Researcher: The target is tRNA-specific adenosine deaminase from Alphaproteobacteria.

Target sequence: MLLAIEEAKLASKNGEVPVGAVTVYNSNVIAKSGNLMVKYSDPLMHAEMIVLKRSSEILANMGLSIRHEKLDIYVTLEPCAMCAQAISLCRIANLYYGADDPKSGGVKYGSKVFEHSTCHHKPNVFSGIEKEKSKELLQKFFKKLRNSNI

Starting binder: GPNGFLYDGRLNYPENEEDMKIVVEVHREYPDKSLAELAEIFRARGFSEKQTKSAISLIRAVRERKAAQ

Backbone model:
Amino acid sequence: MLLAIEEAKLASKNGEVPVGAVTVYNSNVIAKSGNLMVKYSDPLMHAEMIVLKRSSEILANMGLSIRHEKLDIYVTLEPCAMCAQAISLCRIANLYYGADDPKSGGVKYGSKVFEHSTCHHKPNVFSGIEKEKSKELLQKFFKKLRNSNI
Amino acid sequence: GPNGFLYDGRLNYPENEEDMKIVVEVHREYPDKSLAELAEIFRARGFSEKQTKSAISLIRAVRERKAAQ
């Protein structure tokens, strides 16, 4: 989780929402990133989506398929519905996340993607990991953003 | 590893992506070399002891996984 928090800090320095993610394969870090939505003008460039796509490419180049390898993902904020479904599609074994997201989450809140009958793969979910650090980064970012818009 | 001390001013975010490309390249180029021989190749490419250990750990896991298929 600490590596994902550092990616979130880097994202904040670049004007991104401070969310970071890391994928792990057999104790090996495969990919890490923060949000890149502002950089690429692309609302789909969530940290989770970036690391899942990079991991798929890396494993494919090593002759493996991400869906067969049971990766773990660490993310600083509760995944939204899009990212929760992507996590299921990649057959992620364990999802570790930090802060809850009552407004926009898709795991504990919102649509609760892993509870759907059409969700064929459900990761083990572990929440609250280093959540105070993740919450602090988000609160500072949105407070600063509101003040800048006044 | 995934611990925060990697970020104490030594983090090379672009270099970490670059290093992973090298790991994949070496894995593909030398399928029949031992892990010890690959470790020498990584050191020659400028990998630290920690980076070499991490690269070898990943290649070992991939080789074992493919042997089980």
């Amino acid at each position: 989780m600490l590596l994902a928090i550092e990616e979130a800090k880097l994202a904040s320095k670049n004007g991104e929402v401070p969310v970071g993610a890391v994928t792990v394969y057999n104790s090996n870090v495969i990919a890490k990133s923060g949000n890149l939505m502002v950089k690429y003008s692309d609302p789909l460039m969530h940290a989770e989506m970036i690391v899942l796509k990079r991991s798929s490419e890396i494993l494919a180049n090593m002759g493996l398929s991400i869906r067969h390898e049971k990766l773990d993902i660490y993310v600083t904020l509760e995944p939204c519905a899009m990212c929760a479904q992507a996590i299921s599609l990649c057959r992620i074994a364990n999802l570790y996340y930090g802060a809850d997201d009552p407004k926009s989450g898709g795991v504990k809140y919102g649509s609760k993607v892993f509870e759907h009958s059409t969700c064929h793969h459900k990761p083990n979910v572990f929440s609250g990991i280093e959540k105070e650090k993740s919450k602090e980064l988000l609160q500072k970012f949105f407070k600063k953003l509101r003040n800048s818009n006044i | 590893g995934p611990n925060g001390f990697l970020y104490d001013g030594r983090l090379n975010y672009p270099e970490n992506e670059e290093d992973m490309k090298i790991v994949v390249e070496v894995h593909r180029e030398y399928p029949d070399k031992s892990l010890a021989e690959l470790a020498e190749i990584f050191r020659a490419r400028g990998f630290s002891e920690k980076q070499t250990k991490s690269a070898i750990s990943l290649i070992r896991a991939v080789r074992e996984r493919k042997a089980a298929q």

Modeller: Every structure and ranking here is a computer prediction, not a measurement.

Researcher: What does R65L, in the binder's fourth helix, do?

Modeller: It ranks far worse. Arg65 lies against the target's Leu64, forms a salt bridge with Glu69 and hydrogen-bonds to the His68 backbone. Leucine touches the target's Tyr25, Leu64 and Glu69 in a different pose, but cannot make those polar bonds, which probably anchor the helix.

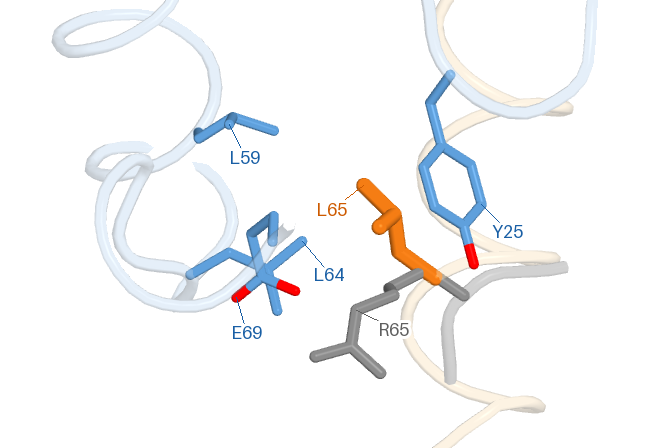
R65L near target Tyr25, Leu64 and Glu69, with the old binder overlaid on the new pose (old side chain gray, new orange, target blue). The close-ups each come from a single predicted structure, whose polar contacts are dashed; a bond that most other predictions lack is treated as absent in the text.

Researcher: And K66R, next door?

Modeller: The ranking holds about level. Lysine rests on the target's Leu64, while arginine touches Gly63 and hydrogen-bonds to its backbone, apparently an even trade. Lys66 stays.

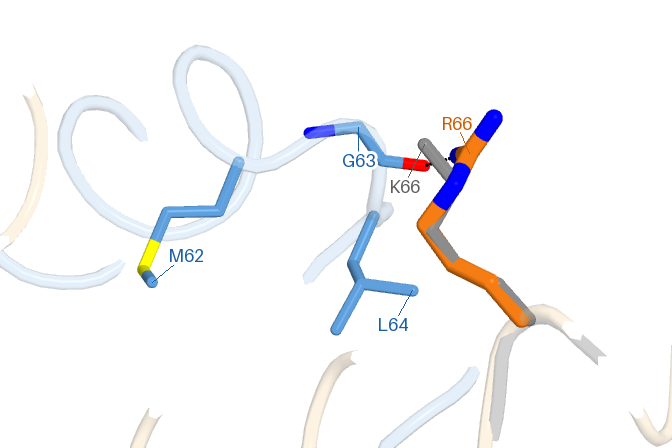
K66R with target Met62, Gly63 and Leu64.

Researcher: What about Y7S, in the first helix?

Modeller: It ranks about the same and is not kept. The pose shifts, but neither side chain has a lasting contact with the target.

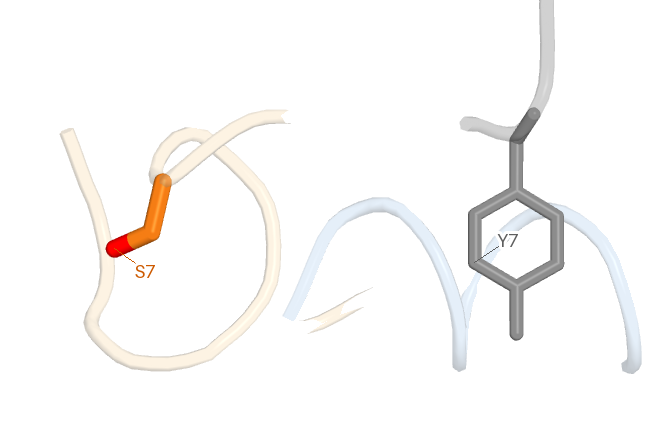
Y7S, old binder overlaid on the new pose, with no target residue near enough to draw.

Researcher: How does L58F, in the fourth helix, fare?

Modeller: It ranks worse. Leu58 nestles among the target's Tyr25, Asn28, Ile30 and Met62, with a backbone hydrogen bond to Asn28. Phenylalanine keeps all this and reaches the target's Ile58, so lost contacts are not the explanation. The ring may simply fit less comfortably.

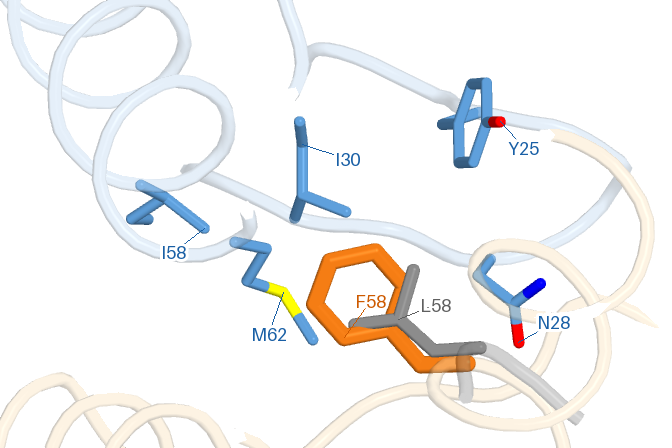
L58F among target Tyr25, Asn28, Ile30, Ile58 and Met62.

Researcher: And its neighbour, with I59K?

Modeller: That variant ranks far worse, and no reliable pose emerges. Ile59 only grazes the target's Met62, which hardly accounts for such a drop. Perhaps it supports the binder's own hydrophobic core, where a charge would be disruptive.

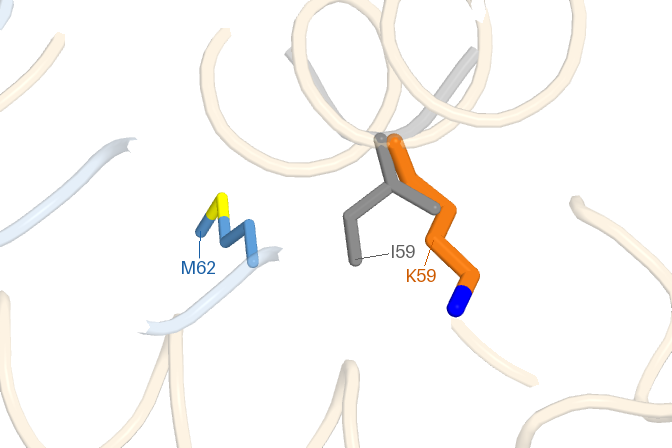
I59K beside target Met62.

Researcher: What happens with Y13E, in the loop after the first helix?

Modeller: The ranking barely moves. Tyr13 leans on the target's Lys32, whereas glutamate, in a shifted pose, sits near the like-charged Glu7 of the target. The tyrosine contact seems dispensable here, but Tyr13 stays.

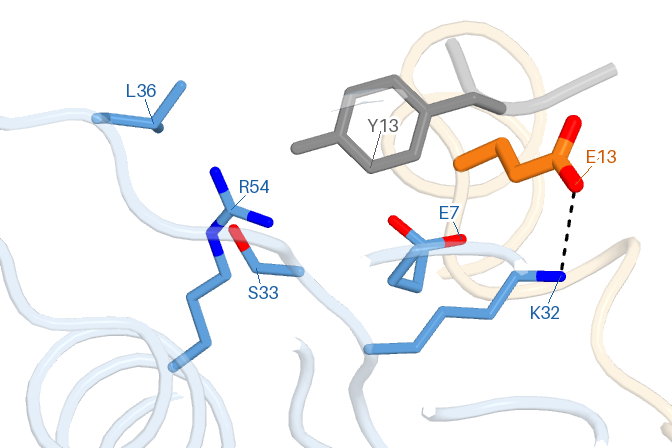
Y13E with target Glu7, Lys32 and Arg54.

Researcher: And M20Q, in the second helix?

Modeller: It comes out worse. Met20 fits against the target's Ile30 and Ile58. Glutamine still touches Ile58 and hydrogen-bonds to the Ile30 backbone, but a polar amide is probably a poor substitute between hydrophobic side chains.

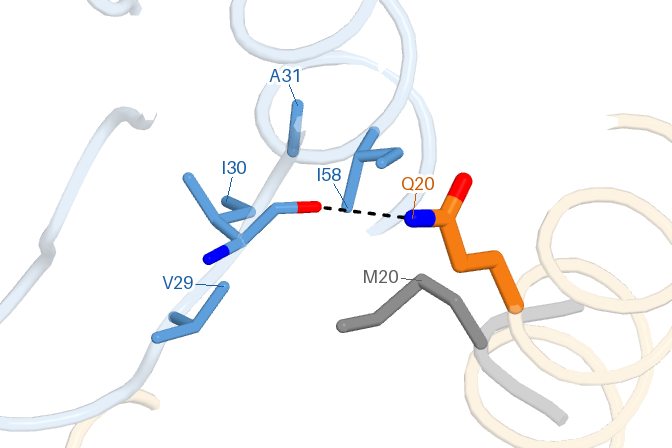
M20Q with target Ile30 and Ile58.

Researcher: Further along that helix, what does R28S do?

Modeller: It ranks much like the current lead. Arg28 only brushes the target's Asn61, while serine hydrogen-bonds to that residue's backbone. The binder's Ala61 also loses contact with the target's Asn26, possibly offsetting any gain.

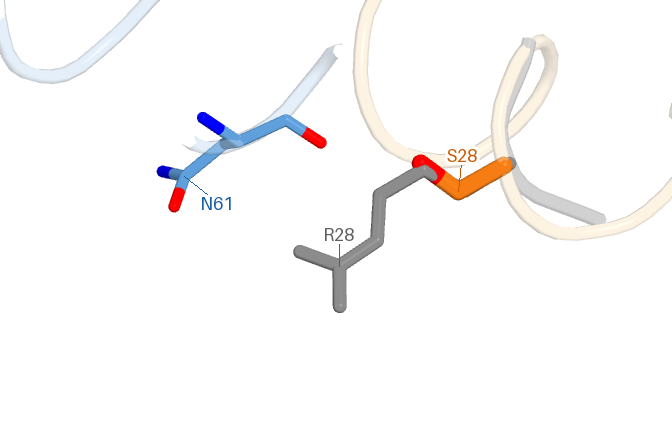
R28S beside target Asn61.

Researcher: And R28K?

Modeller: This also ranks level. Lysine skims the target's Asn61 as arginine does, and the binder's Ala61 again leaves the target's Asn26. Position 28 looks tolerant, and Arg28 remains.

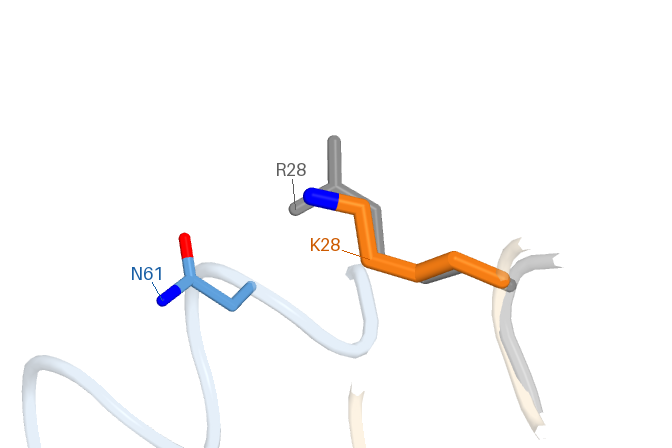
R28K beside target Asn61.

Researcher: What about A61E, in the fourth helix?

Modeller: There is no real difference in rank. Alanine touches the target's Asn26, and glutamate adds a hydrogen bond to it and a contact with Tyr25. The cost of taking a charge out of water may cancel these gains. Ala61 stays.

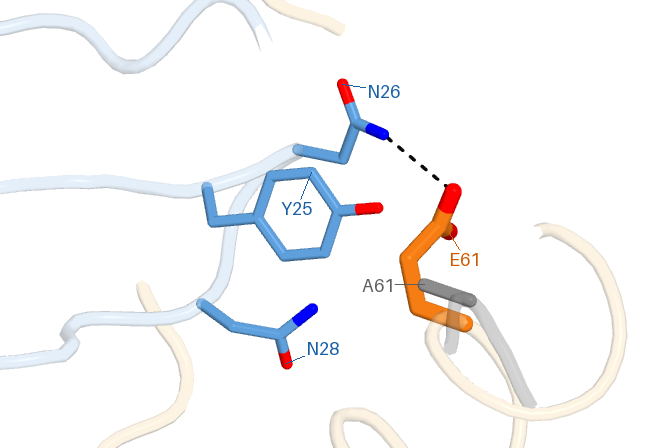
A61E with target Tyr25, Asn26 and Asn28.

Researcher: How does L58E compare?

Modeller: It ranks far worse, with no dependable binding pose. A carboxylate likely cannot replace leucine against the target's largely nonpolar patch of Tyr25, Ile30 and Met62. Together with the phenylalanine result, this suggests both chemistry and shape matter.

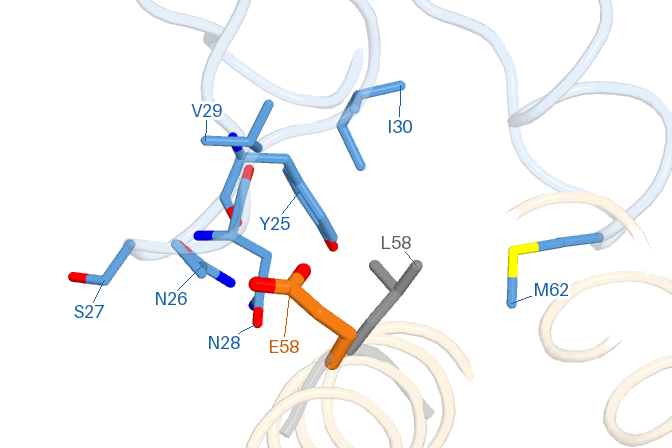
L58E overlaid on the earlier design's pose, with target Tyr25, Asn28, Ile30 and Met62.

Researcher: And R65M?

Modeller: The variant ranks worse. In a different pose, methionine touches the target's Tyr25, Leu59, Leu64 and Glu69, but the salt bridge and the bond to the His68 backbone vanish. As with leucine, hydrophobic contact apparently cannot replace arginine's charged tip.

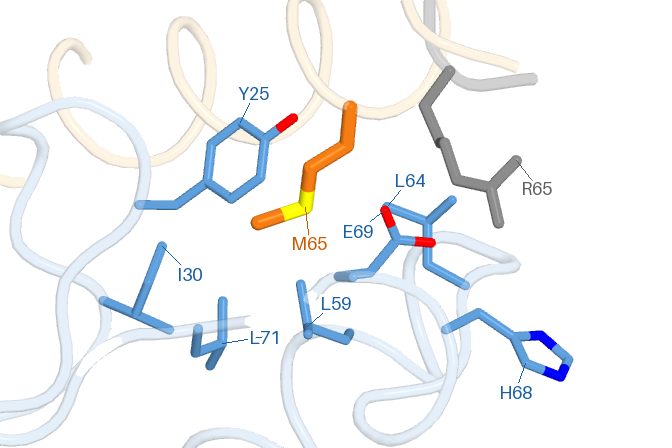
R65M with target Tyr25, Leu59, Leu64, His68 and Glu69.

Researcher: What does A61G do?

Modeller: It ranks worse. Without alanine's methyl group against the target's Asn26, glycine hardly reaches Tyr25 or Asn26, and the pose shifts. Glycine's flexibility may also weaken the helix.

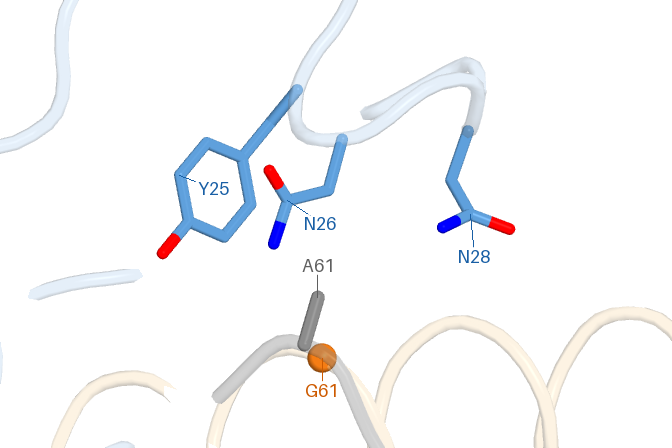
A61G with target Tyr25, Asn26 and Asn28.

Researcher: Back in the first helix, what about Y7L?

Modeller: The rank is essentially unchanged, so Tyr7 stays. As with serine, the pose moves without position 7 making any steady contact with the target.

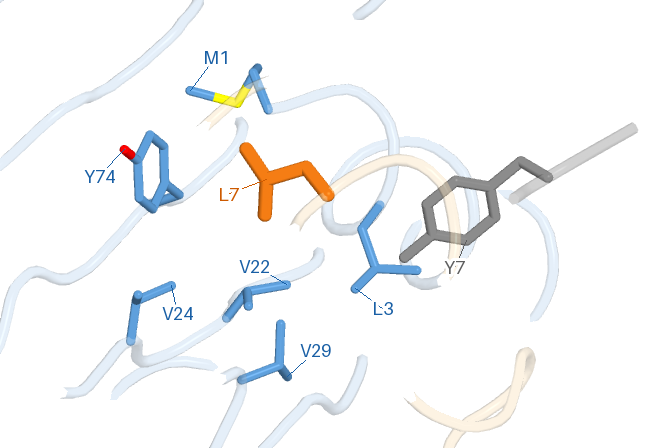
Y7L, old binder overlaid on the new pose, with target Met1, Leu3, Val24 and Val29.

Researcher: And S57T, in the fourth helix?

Modeller: That ranks worse. Ser57 hydrogen-bonds to the target's Asn28, which threonine scarcely touches. The added methyl group may keep the hydroxyl from lining up.

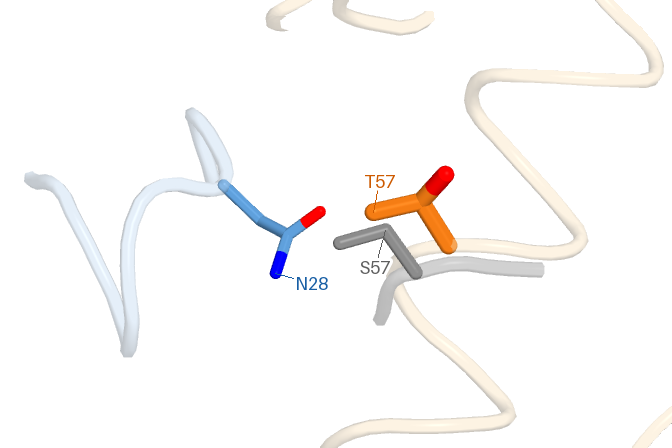
S57T beside target Asn28.

Researcher: How does H27F, in the second helix, fare?

Modeller: It ranks better and becomes the current lead. Both rings rest on the target's Met62, so the partner is unchanged. The less polar phenylalanine probably suits methionine's greasy, sulfur-containing side chain better.

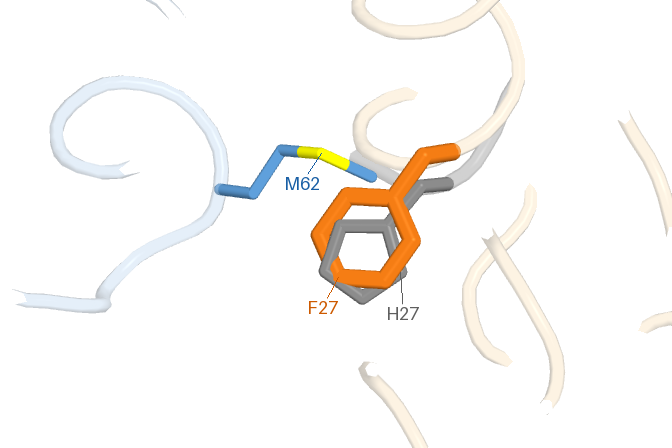
H27F against target Met62.

Researcher: With Phe27 in place, what does A61Q do?

Modeller: It ranks worse than the current lead, so Ala61 stays. Glutamine keeps touching the target's Asn26 and hydrogen-bonds to its backbone and to Asn28. However, the binder's Leu58 loses its backbone bond to Asn28, so the new bonds may displace a more useful one.

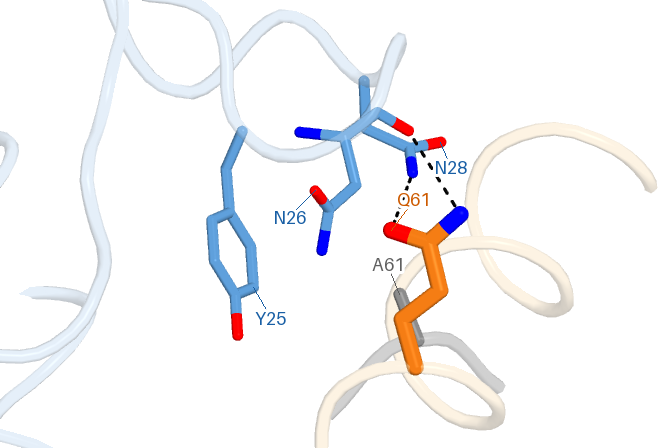
A61Q with target Tyr25, Asn26 and Asn28.

Researcher: And R10E, in the first helix?

Modeller: It ranks about even and is left out. Neither residue has a persistent target contact, which probably explains why reversing the charge matters so little.

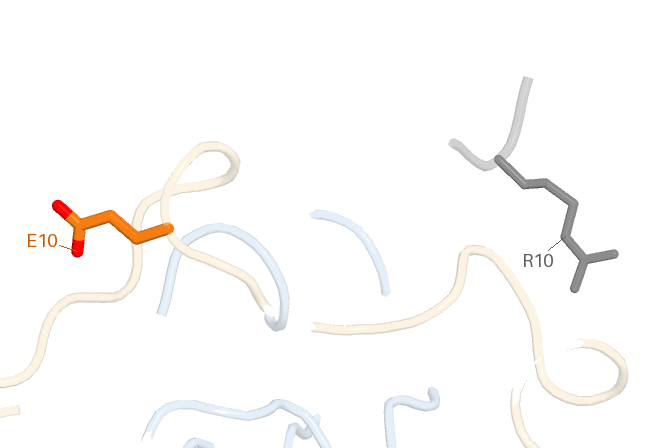
R10E, old binder overlaid on the new pose, with no target residue near enough to draw.

Researcher: What about P14L, in the following loop?

Modeller: This ranks better and is carried forward. Pro14 has no steady target contact, and leucine only grazes the target's Lys32, but the binder's Leu11 now settles against the target's Val29. The benefit may be indirect, with removal of the rigid proline letting the loop rearrange.

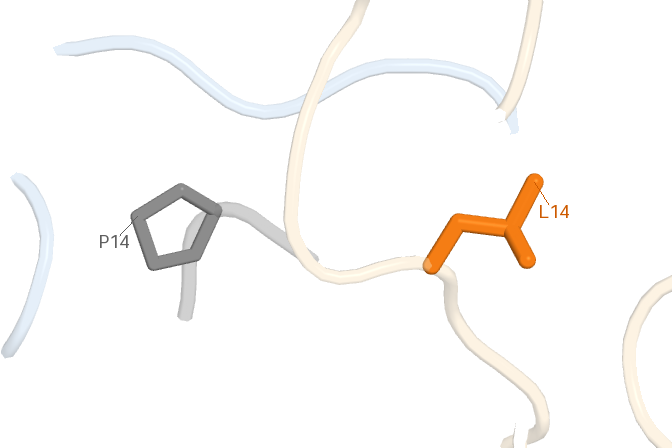
P14L, old binder overlaid on the new pose, with no target residue near enough to draw.

Researcher: Which design is best overall?

Modeller: The one combining H27F and P14L, which ranks far better than the start and has a confidently predicted interface.

Final binder: GPNGFLYDGRLNYLENEEDMKIVVEVFREYPDKSLAELAEIFRARGFSEKQTKSAISLIRAVRERKAAQ

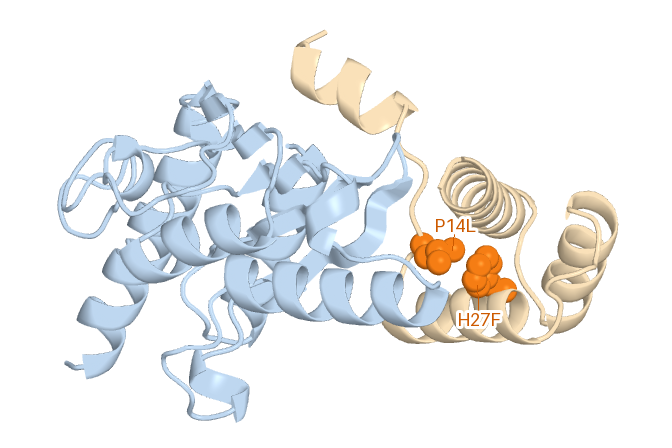
The final complex, target pale blue and binder pale orange, with side chains that differ from the start as orange spheres.

Researcher: What does this target want from a binder?

Modeller: The predictions favor hydrophobic cover for the target's Ile30, Ile58 and Met62, supplied by the binder's Met20, Phe27 and Leu58. The binder's Val24 and Val62 also contact Met62, though neither is varied here. Around that patch, they favor well-placed polar groups: Ser57 for the target's Asn28, and Arg65 for Glu69 and the His68 backbone. The binder's Glu17, also untested, forms a salt bridge with the target's Arg54.

Leucine is preferred to proline at binder position 14. In the final model, the preceding stretch lies along the target: Leu11 and Tyr13 touch Val29, Asn12 makes backbone bonds with Ser27 and Val29, and Asp8 hydrogen-bonds to the target's N-terminal backbone. Binder positions 7, 10, 13, 28 and 66 tolerate the changes tried, all before P14L.

The predictions argue against glutamine at binder position 20, threonine at 57, glutamate or phenylalanine at 58, lysine at 59, glycine or glutamine at 61, and hydrophobic replacements for Arg65. Extra contacts alone do not ensure a better rank, especially when they cost an existing hydrogen bond or salt bridge.